Scientist: The target is a NIPSNAP domain-containing protein from an Actinomycetes bacterium.

Target sequence: MAQVWEVWKCDAYEKTTDADARTRLKDFVKDLRVATGAEVKVMSGWYGEDSSFVILVQHGSFEDFGKSAAKIFSDKNWESQNAERQKNPKIQWKSGGTWVEEEI

Starting minibinder sequence: MDDEELLEELLTALEIFEELIKKLKEEIAEAAENGDDESYRESKRSFLRYLRRKADAIVEMIDDVRRRLRRRRRQ

The predicted pose of the binder on its target:
């Protein structure tokens, strides 16, 4: 089974303080954990990074990744909260990626 | 995990993503017909773009694994 990581990079939205962005990310990650049950980590950029924040979502397999997407699709709280966030954005989402752990 | 197991796993994941894409397209069309709120509709379109990107990435990974399997069989 491959360990699969979703990597989501973001900054605070224009005219949004880091404190407000962190509060929004806390709520976002809470909703994500509830919807999927996935392990989620949030990191902040210190030096040399091209984004202020990185969210890492761990899946035990590509199938688990698909199942997590299905859980997000069907979670009414996620849907409602994400629609509310679109009305007053605090987070500027950037490129993200899917990473697979190598056993090196 | 060998490449045959990985291929099976990727095909299963792709099937899930493709079904979600189909369902989400239907929901977007319904939301447009119902005149639903723009933020609600945009949230769905954003999720659809995400799902499409992931399905495309999975297809590329499947192609890579199939190429490795073909090379191995010729050896």
């Amino acid at each position: 089974m491959a360990q699969v990581w979703e990597v989501w990079k973001c900054d605070a939205y224009e005219k949004t303080t880091d404190a407000d962005a962190r509060t929004r990310l806390k709520d976002f990650v809470k909703d994500l954990r509830v919807a999927t049950g996935a392990e989620v980590k949030v990191m902040s950029g210190w030096y040399g990074e091209d984004s202020s924040f990185v969210i890492l979502v761990q899946h035990g397999s590509f199938e688990d990744f698909g199942k997590s997407a299905a859980k997000i699709f069907s979670d009414k709280n996620w849907e409602s909260q994400n629609a509310e966030r679109q009305k007053n954005p605090k987070i500027q989402w950037k490129s993200g990626g899917t990473w697979v752990e190598e056993e090196i | 995990m060998d490449d045959e197991e990985l291929l099976e796993e990727l095909l299963t994941a792709l099937e899930i993503f493709e079904e979600l894409i189909k369902k989400l397209k239907e929901e977007i069309a319904e939301a447009a017909e119902n005149g639903d709120d723009e933020s609600y509709r945009e949230s769905k379109r954003s999720f659809l773009r995400y799902l499409r990107r992931k399905a495309d990435a999975i297809v590329e990974m499947i192609d890579d694994v199939r190429r490795r399997l073909r090379r191995r069989r010729r050896q």

Colleague: Every structure and binding outcome we discuss is computed rather than measured.

Scientist: Say we engineer M1Q, E27L and S43K into the binder. Gain, loss, or no real change in binding?

Colleague: A large predicted loss. The binder's Gln1 only grazes target Met1, where methionine packed. Leu27 still meets target Phe73 and removes a negative charge near target Glu79, while Lys43 reaches target Gln86. However, the binder's Glu9 and Ser39 lose hydrogen bonds to the target backbone, which may outweigh those benefits. The starting sequence remains the working design.

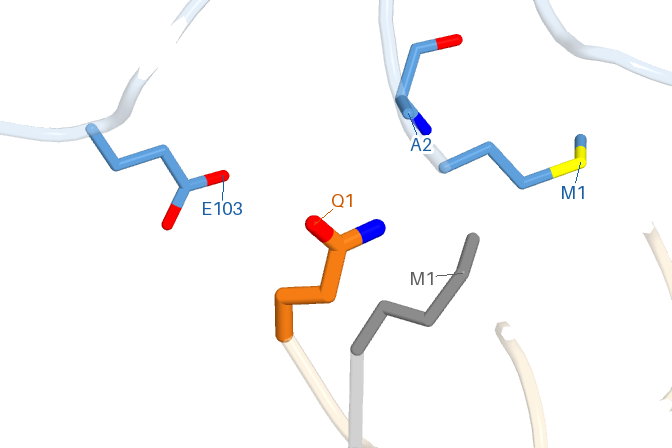
M1Q beside target Met1, Ala2 and Glu103, with the old side chain gray, the new one orange and target residues blue. Throughout, dashed lines are the polar contacts of just the one model drawn; a bond that most other predictions lack is treated as absent in the text.

Scientist: Does the variant with E15A, L24S and Y40K lose affinity?

Colleague: No, predicted affinity is about the same, and the substitutions are not kept. Binder position 15 has no steady contact either way. Ser24 gives up leucine's packing against target Phe73, and Lys40 loses tyrosine's hydrogen bond to target Glu79 and its packing there and on Ala83. Those contacts appear dispensable here.

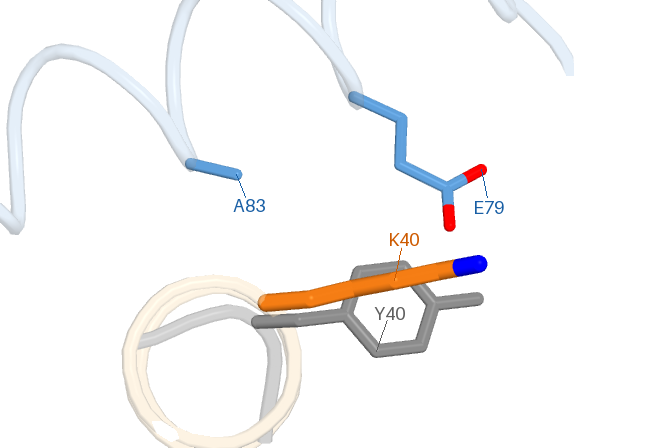
Y40K with target Glu79 and Ala83.

Scientist: With E9Y and D37Q, would the binder hold the target more firmly?

Colleague: No, far less firmly in the prediction, which finds no reliable bound arrangement. In the working design, Glu9 lies against target Ser61 and Phe62 and hydrogen-bonds to the latter's backbone, while the binder's loop residue Asp37 only brushes target Lys87. A bulky tyrosine may fit poorly in glutamate's place, but neither substitution is tested alone.

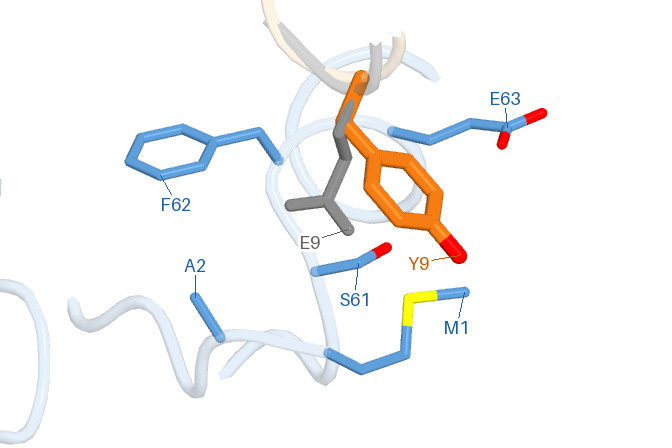
E9Y laid onto the working design's pose, near target Met1, Ser61 and Phe62.

Scientist: Are T12S and F47I expected to increase affinity?

Colleague: No; a large decrease is expected. The binder's Ser12 keeps threonine's contact with target Glu63. Its Phe47, in the second helix, packs against target Ile72 and Phe73, whereas Ile47 reaches only Phe73. That target ring also trades the binder's Leu20, Lys23 and Leu24 for Tyr50 and Leu51, suggesting that the smaller, branched side chain rearranges the hydrophobic packing.

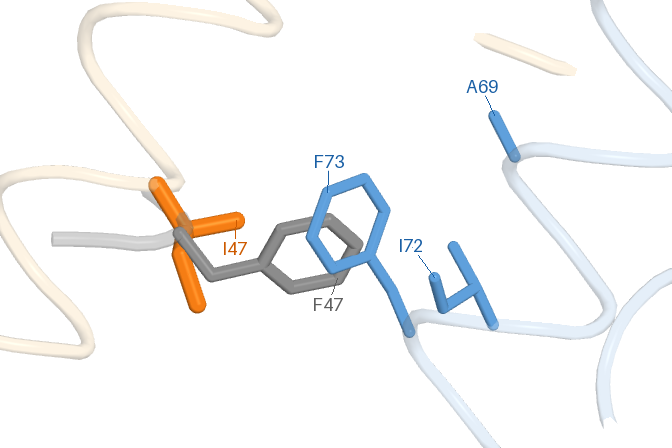
F47I with target Ala69, Ile72 and Phe73.

Scientist: Say we introduce S43T and F47W. Gain, loss, or no real change?

Colleague: A large computed loss. Binder position 43 stays at the margin of the interface. Trp47 keeps target Ile72 but exchanges Phe73 for Trp78, and the binder's Tyr50 and Lys54 lose their packing on target Trp8 and Glu6, respectively. Tryptophan may be too large, so an aromatic ring alone seems insufficient.

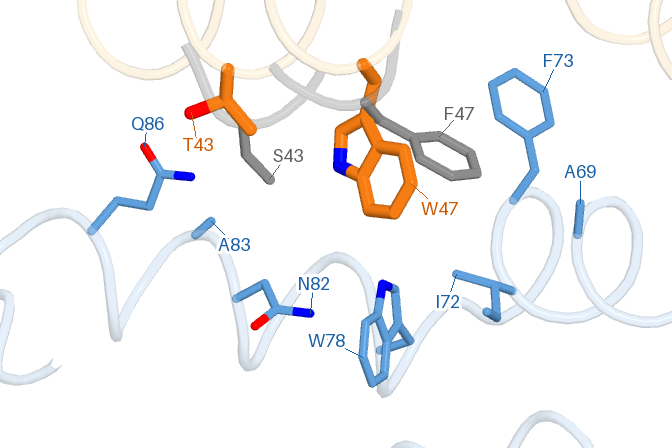
F47W and S43T with target Ile72, Phe73, Trp78 and Gln86.

Scientist: Does combining L20Y, D37N and F47A cost affinity?

Colleague: Yes, predicted affinity falls sharply, and the binder cannot be placed with confidence. Its Leu20 normally covers target Ala69, Ala70 and Phe73, while its Asp37 is peripheral. Tyrosine could crowd that target helix, and alanine at binder position 47 could leave a hollow, but both are inferences from the old contacts.

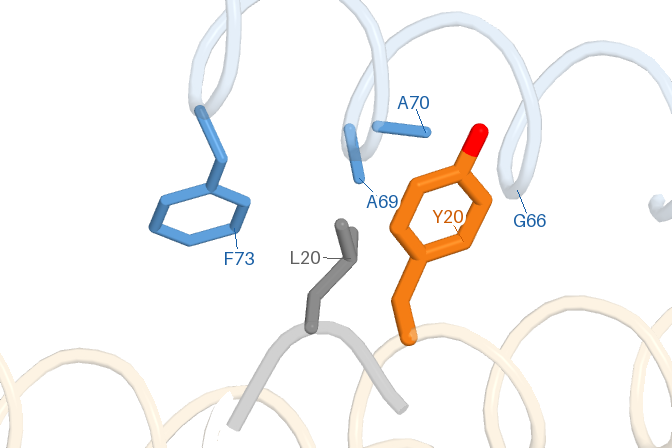
L20Y with target Gly66, Ala69, Ala70 and Phe73.

Scientist: Would E9G, K44A and L51R give a firmer hold?

Colleague: No, a far weaker one is predicted, with no dependable pose. The binder loses the Glu9 side chain that bonds to target Phe62's backbone and the Lys44 charge that pairs with target Glu79. Arginine also puts a charge where the binder's Leu51 skims target Ala69. Any of these could contribute.

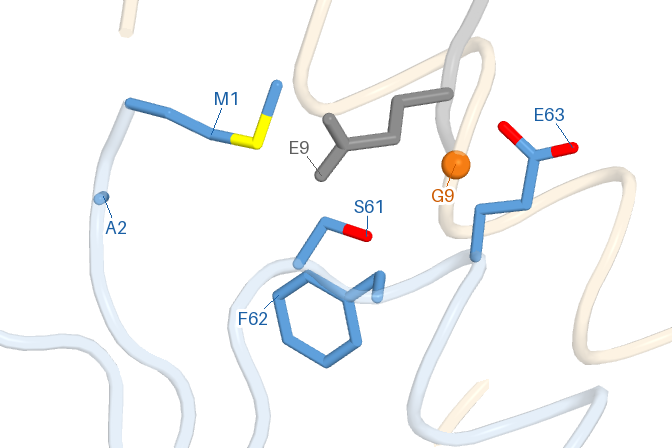
E9G with target Met1, Ser61 and Phe62.

Scientist: Are E42L and A57E expected to raise affinity?

Colleague: Yes, an increase is expected, and both enter the working design. On the binder's second helix, Leu42 packs against target Gln86, which glutamate hardly reached. Glu57 hydrogen-bonds to Thr98 on a target strand, where alanine had no steady contact. Packing also grows around target Ser80 and Ala83, although the binder's Lys54 loses its salt bridge to target Glu6 and its Ser39 loses a bond to the target backbone. Either substitution, or both, could account for the gain.

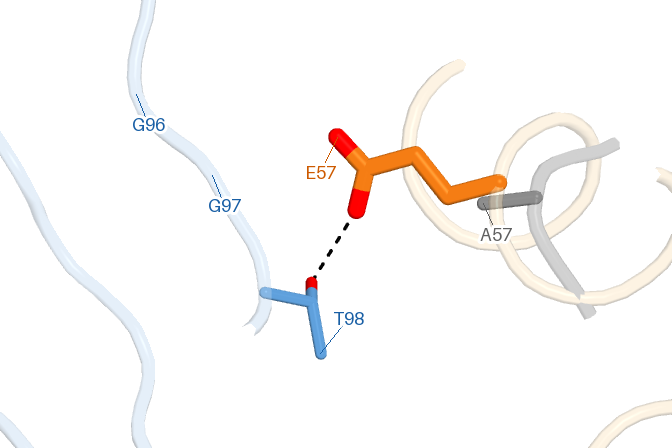
A57E with target Gly96, Gly97 and Thr98.

Scientist: Say we add E9K, Y40F and Y50K. Gain, loss, or no real change?

Colleague: A large predicted loss, with no trustworthy placement. Lys9 reverses the charge of a binder residue that bonds to target Phe62's backbone. Phe40 keeps a ring where tyrosine met target Glu79, Ser80 and Ala83, so it looks the mildest. Lys50 replaces a tyrosine that both hydrogen-bonds to target Glu6 and rests on Trp8, a double role lysine may fill poorly.

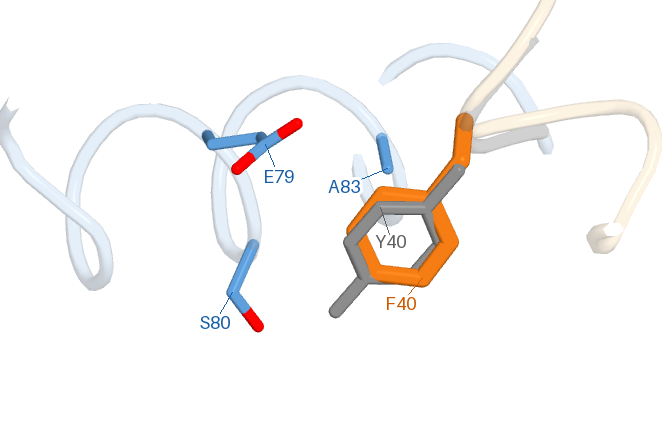
Y40F with target Glu79, Ser80 and Ala83.

Scientist: Does the variant with F17I and K23P lose affinity?

Colleague: Yes, modelled affinity drops steeply. The binder's Phe17 spans target Phe65, Gly66 and Ala69, where small residues leave room for a ring, but Ile17 keeps only Phe65. Pro23 touches target Phe73 as lysine did, yet proline may strain the binder's first helix. Contacts gained elsewhere, including the restored salt bridge to target Glu6, apparently do not compensate.

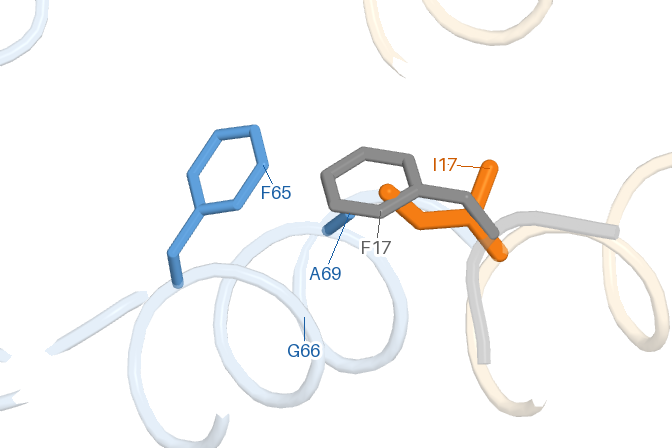
F17I with target Phe65, Gly66 and Ala69.

Scientist: If the binder carried Y50A and E57I, would it hold on more firmly?

Colleague: No, much less firmly, as computed. Ala50 loses tyrosine's contacts with target Glu6 and Trp8, and Ile57 cannot make glutamate's hydrogen bond to target Thr98. The binder's Lys54 and Met61 also let go of that threonine. Although its Lys54 regains a salt bridge and its Ile58 gains packing, the lost contacts with the target's strands seem to matter more.

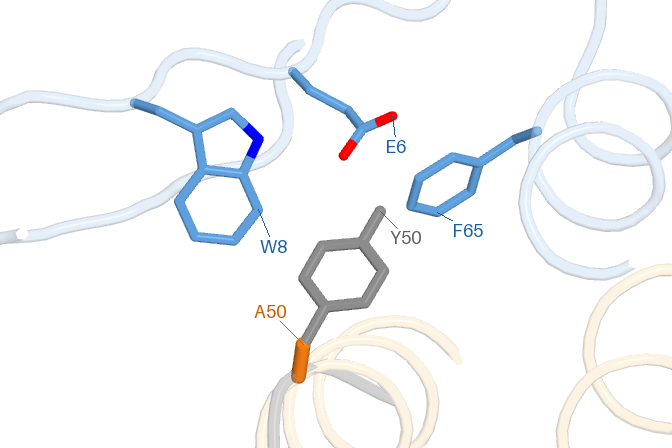
Y50A with target Glu6, Trp8 and Phe65.

Scientist: Should we expect M1V, E18Q and E27R to increase affinity?

Colleague: No; no real change is expected, so the working design stays. The binder's Val1 keeps target Met1 and adds Ala2, while binder position 18 makes no steady contact. Arg27 removes the like charge near target Glu79 and hydrogen-bonds to target Phe73's backbone. These contacts look helpful and do not explain the flat result.

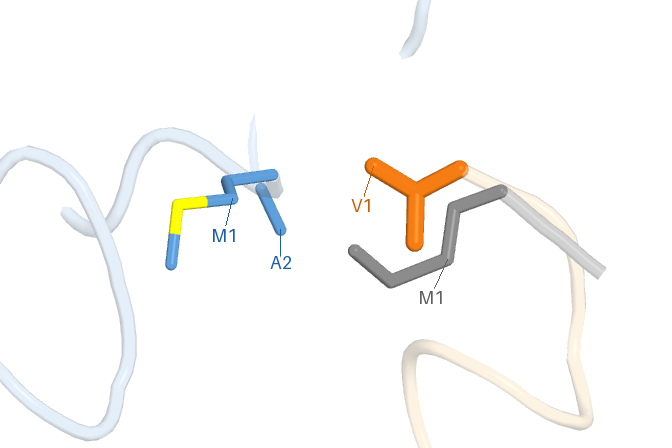
M1V with target Met1 and Ala2.

Scientist: Say we build in L10K, F17G and Y50L. Gain, loss, or no real change?

Colleague: A large modelled loss, with no convincing bound structure. Lys10 brings charge where the binder's leucine met target Phe62. Gly17 removes the ring lying across target Phe65, Gly66 and Ala69, and Leu50 lacks the hydroxyl that bonded to target Glu6. This trial disturbs several patches, so the blame cannot be divided.

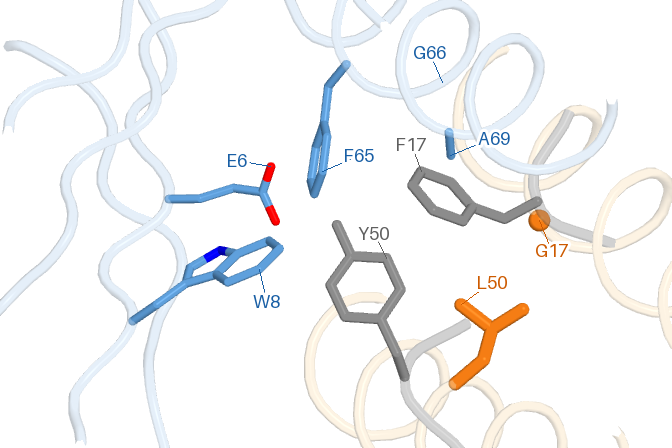
Y50L and F17G laid onto the working design's pose, with target Glu6, Trp8, Phe65, Gly66 and Ala69.

Scientist: Does the variant with E27A, S39L and F47M lose affinity?

Colleague: Yes, a great deal, by prediction. The binder's Ala27 no longer reaches target Phe73, and its Leu39 packs against target Gln86 and Lys87, where serine met Ala83 and Lys87. Met47 retains target Ile72 and Phe73, so the contacts hardly explain so large a loss. Perhaps a flexible chain fills that space less well than a flat ring.

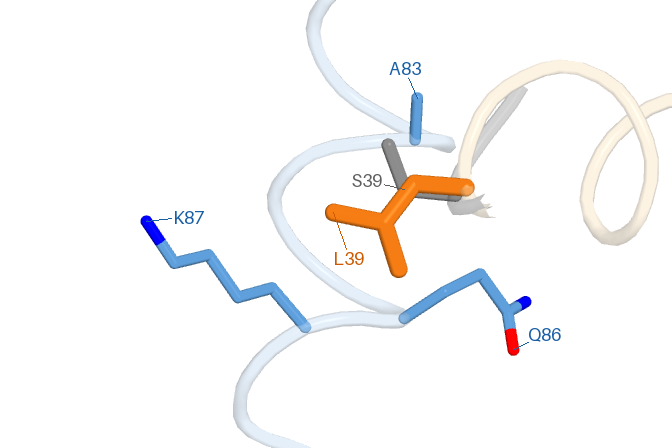
S39L with target Ala83, Gln86 and Lys87.

Scientist: Would L10E, K23R and E27L make the binder hold more firmly?

Colleague: No, the computed hold is far weaker, and its position is uncertain. The binder's Lys23 and Glu27 both lie against target Phe73, and their replacements could disturb that packing. Glu10 puts a charge where leucine met target Phe62. Both charges at binder position 10 have now accompanied large losses, suggesting that this site prefers a hydrophobic residue.

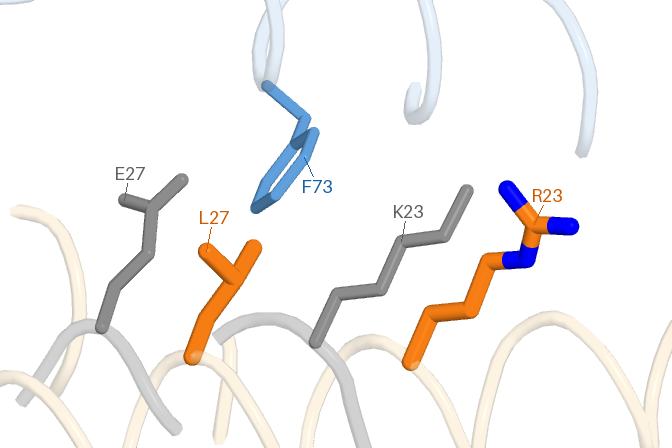
E27L and K23R laid onto the working design's pose, with target Phe73.

Scientist: Are A13I, I16S and S39F expected to increase affinity?

Colleague: No; a large decrease is expected, without a reliable pose to inspect. Isoleucine may crowd target Phe62 where the binder's Ala13 fitted, and serine may lose Ile16's cover over target Gly66. Phenylalanine also adds considerable bulk where the binder's Ser39 met target Ala83 and Lys87.

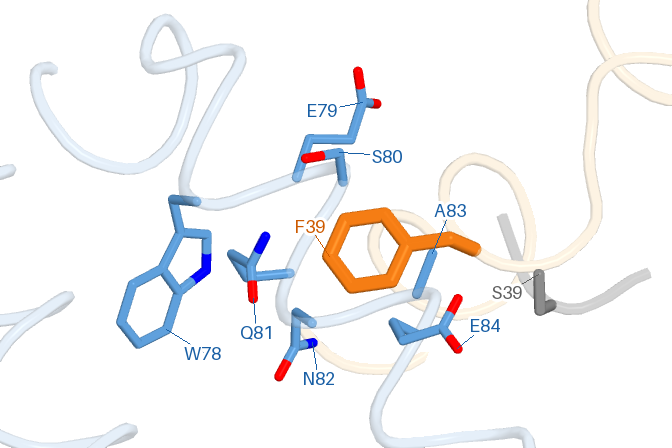
S39F laid onto the working design's pose, with target residues Trp78 through Glu84.

Scientist: Say we engineer in A13G, E27R and S39G. Gain, loss, or no real change?

Colleague: A predicted gain, and all three join the working design. Arg27 again hydrogen-bonds to target Phe73's backbone and removes a likely repulsion with target Glu79. Gly13 only skims target Phe62, and Gly39 likewise eases off target Ala83 and Lys87. Meanwhile, the binder's Glu9 and Ile58 gain packing on target Phe62, and its Ile16 on target Glu63. The glycines may let the helices settle differently. Since E27R also appeared in a neutral trial, it cannot take sole credit.

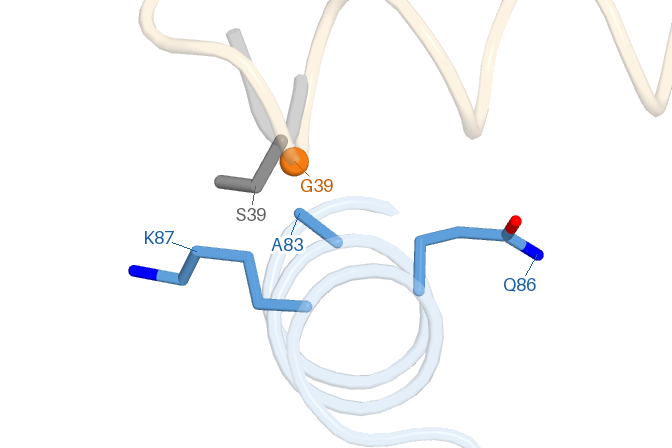
S39G with target Ala83, Gln86 and Lys87.

Scientist: Does adding E9Q and L24P lose affinity?

Colleague: Yes, predicted affinity falls, and neither is kept. The binder's Gln9 preserves the hydrogen bond to target Phe62 and picks up Ser61, but loses glutamate's packing on target Met1 and its bond to Ala2's backbone. The binder's Met1 also loses its packing on target Met1. Pro24 still meets target Phe73, though it may distort the binder's helix.

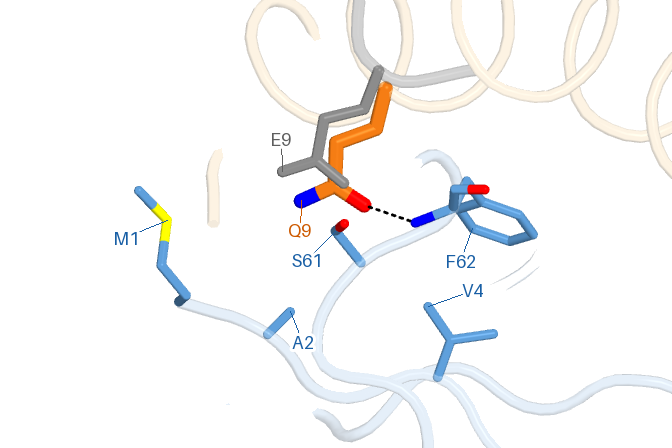
E9Q with target Met1, Ala2, Ser61 and Phe62.

Scientist: Which design comes out best overall?

Colleague: The one carrying A13G, E27R, S39G, E42L and A57E, which is predicted to bind far better than the starting design.

Its sequence is: MDDEELLEELLTGLEIFEELIKKLKERIAEAAENGDDEGYRLSKRSFLRYLRRKADEIVEMIDDVRRRLRRRRRQ

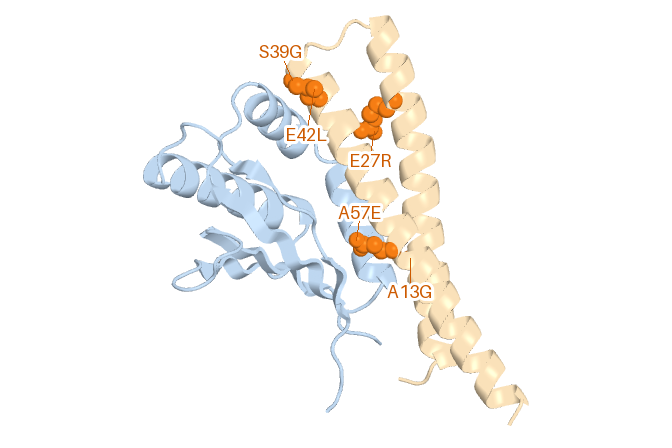
The whole final complex, with the target pale blue, the binder pale orange and side chains that differ from the start as orange spheres.

Scientist: What does this target want from a binder?

Colleague: The predictions favor closely fitted hydrophobic side chains along the target helix from Phe62 to Phe73, supplied by the binder's Leu10, Phe17, Leu20 and Phe47. Every replacement of Phe47 accompanies a large predicted loss, though always alongside other substitutions.

Around that core, they favor hydrogen-bonding side chains: the binder's Glu9 and Arg27 reaching the target backbone, its Tyr50 meeting target Glu6 and Trp8, and its Lys54 and Glu57 meeting target Thr98. Small residues at binder positions 13 and 39, and leucine at 42, belong to the favored combinations, while positions 15, 24 and 40 tolerate some change.

Because the substitutions come in groups, each warning is an inference. The predictions argue against charge at binder position 10, bulk at 13 or 39, proline within the first helix, and giving up Glu9 or the rings at 17, 47 and 50.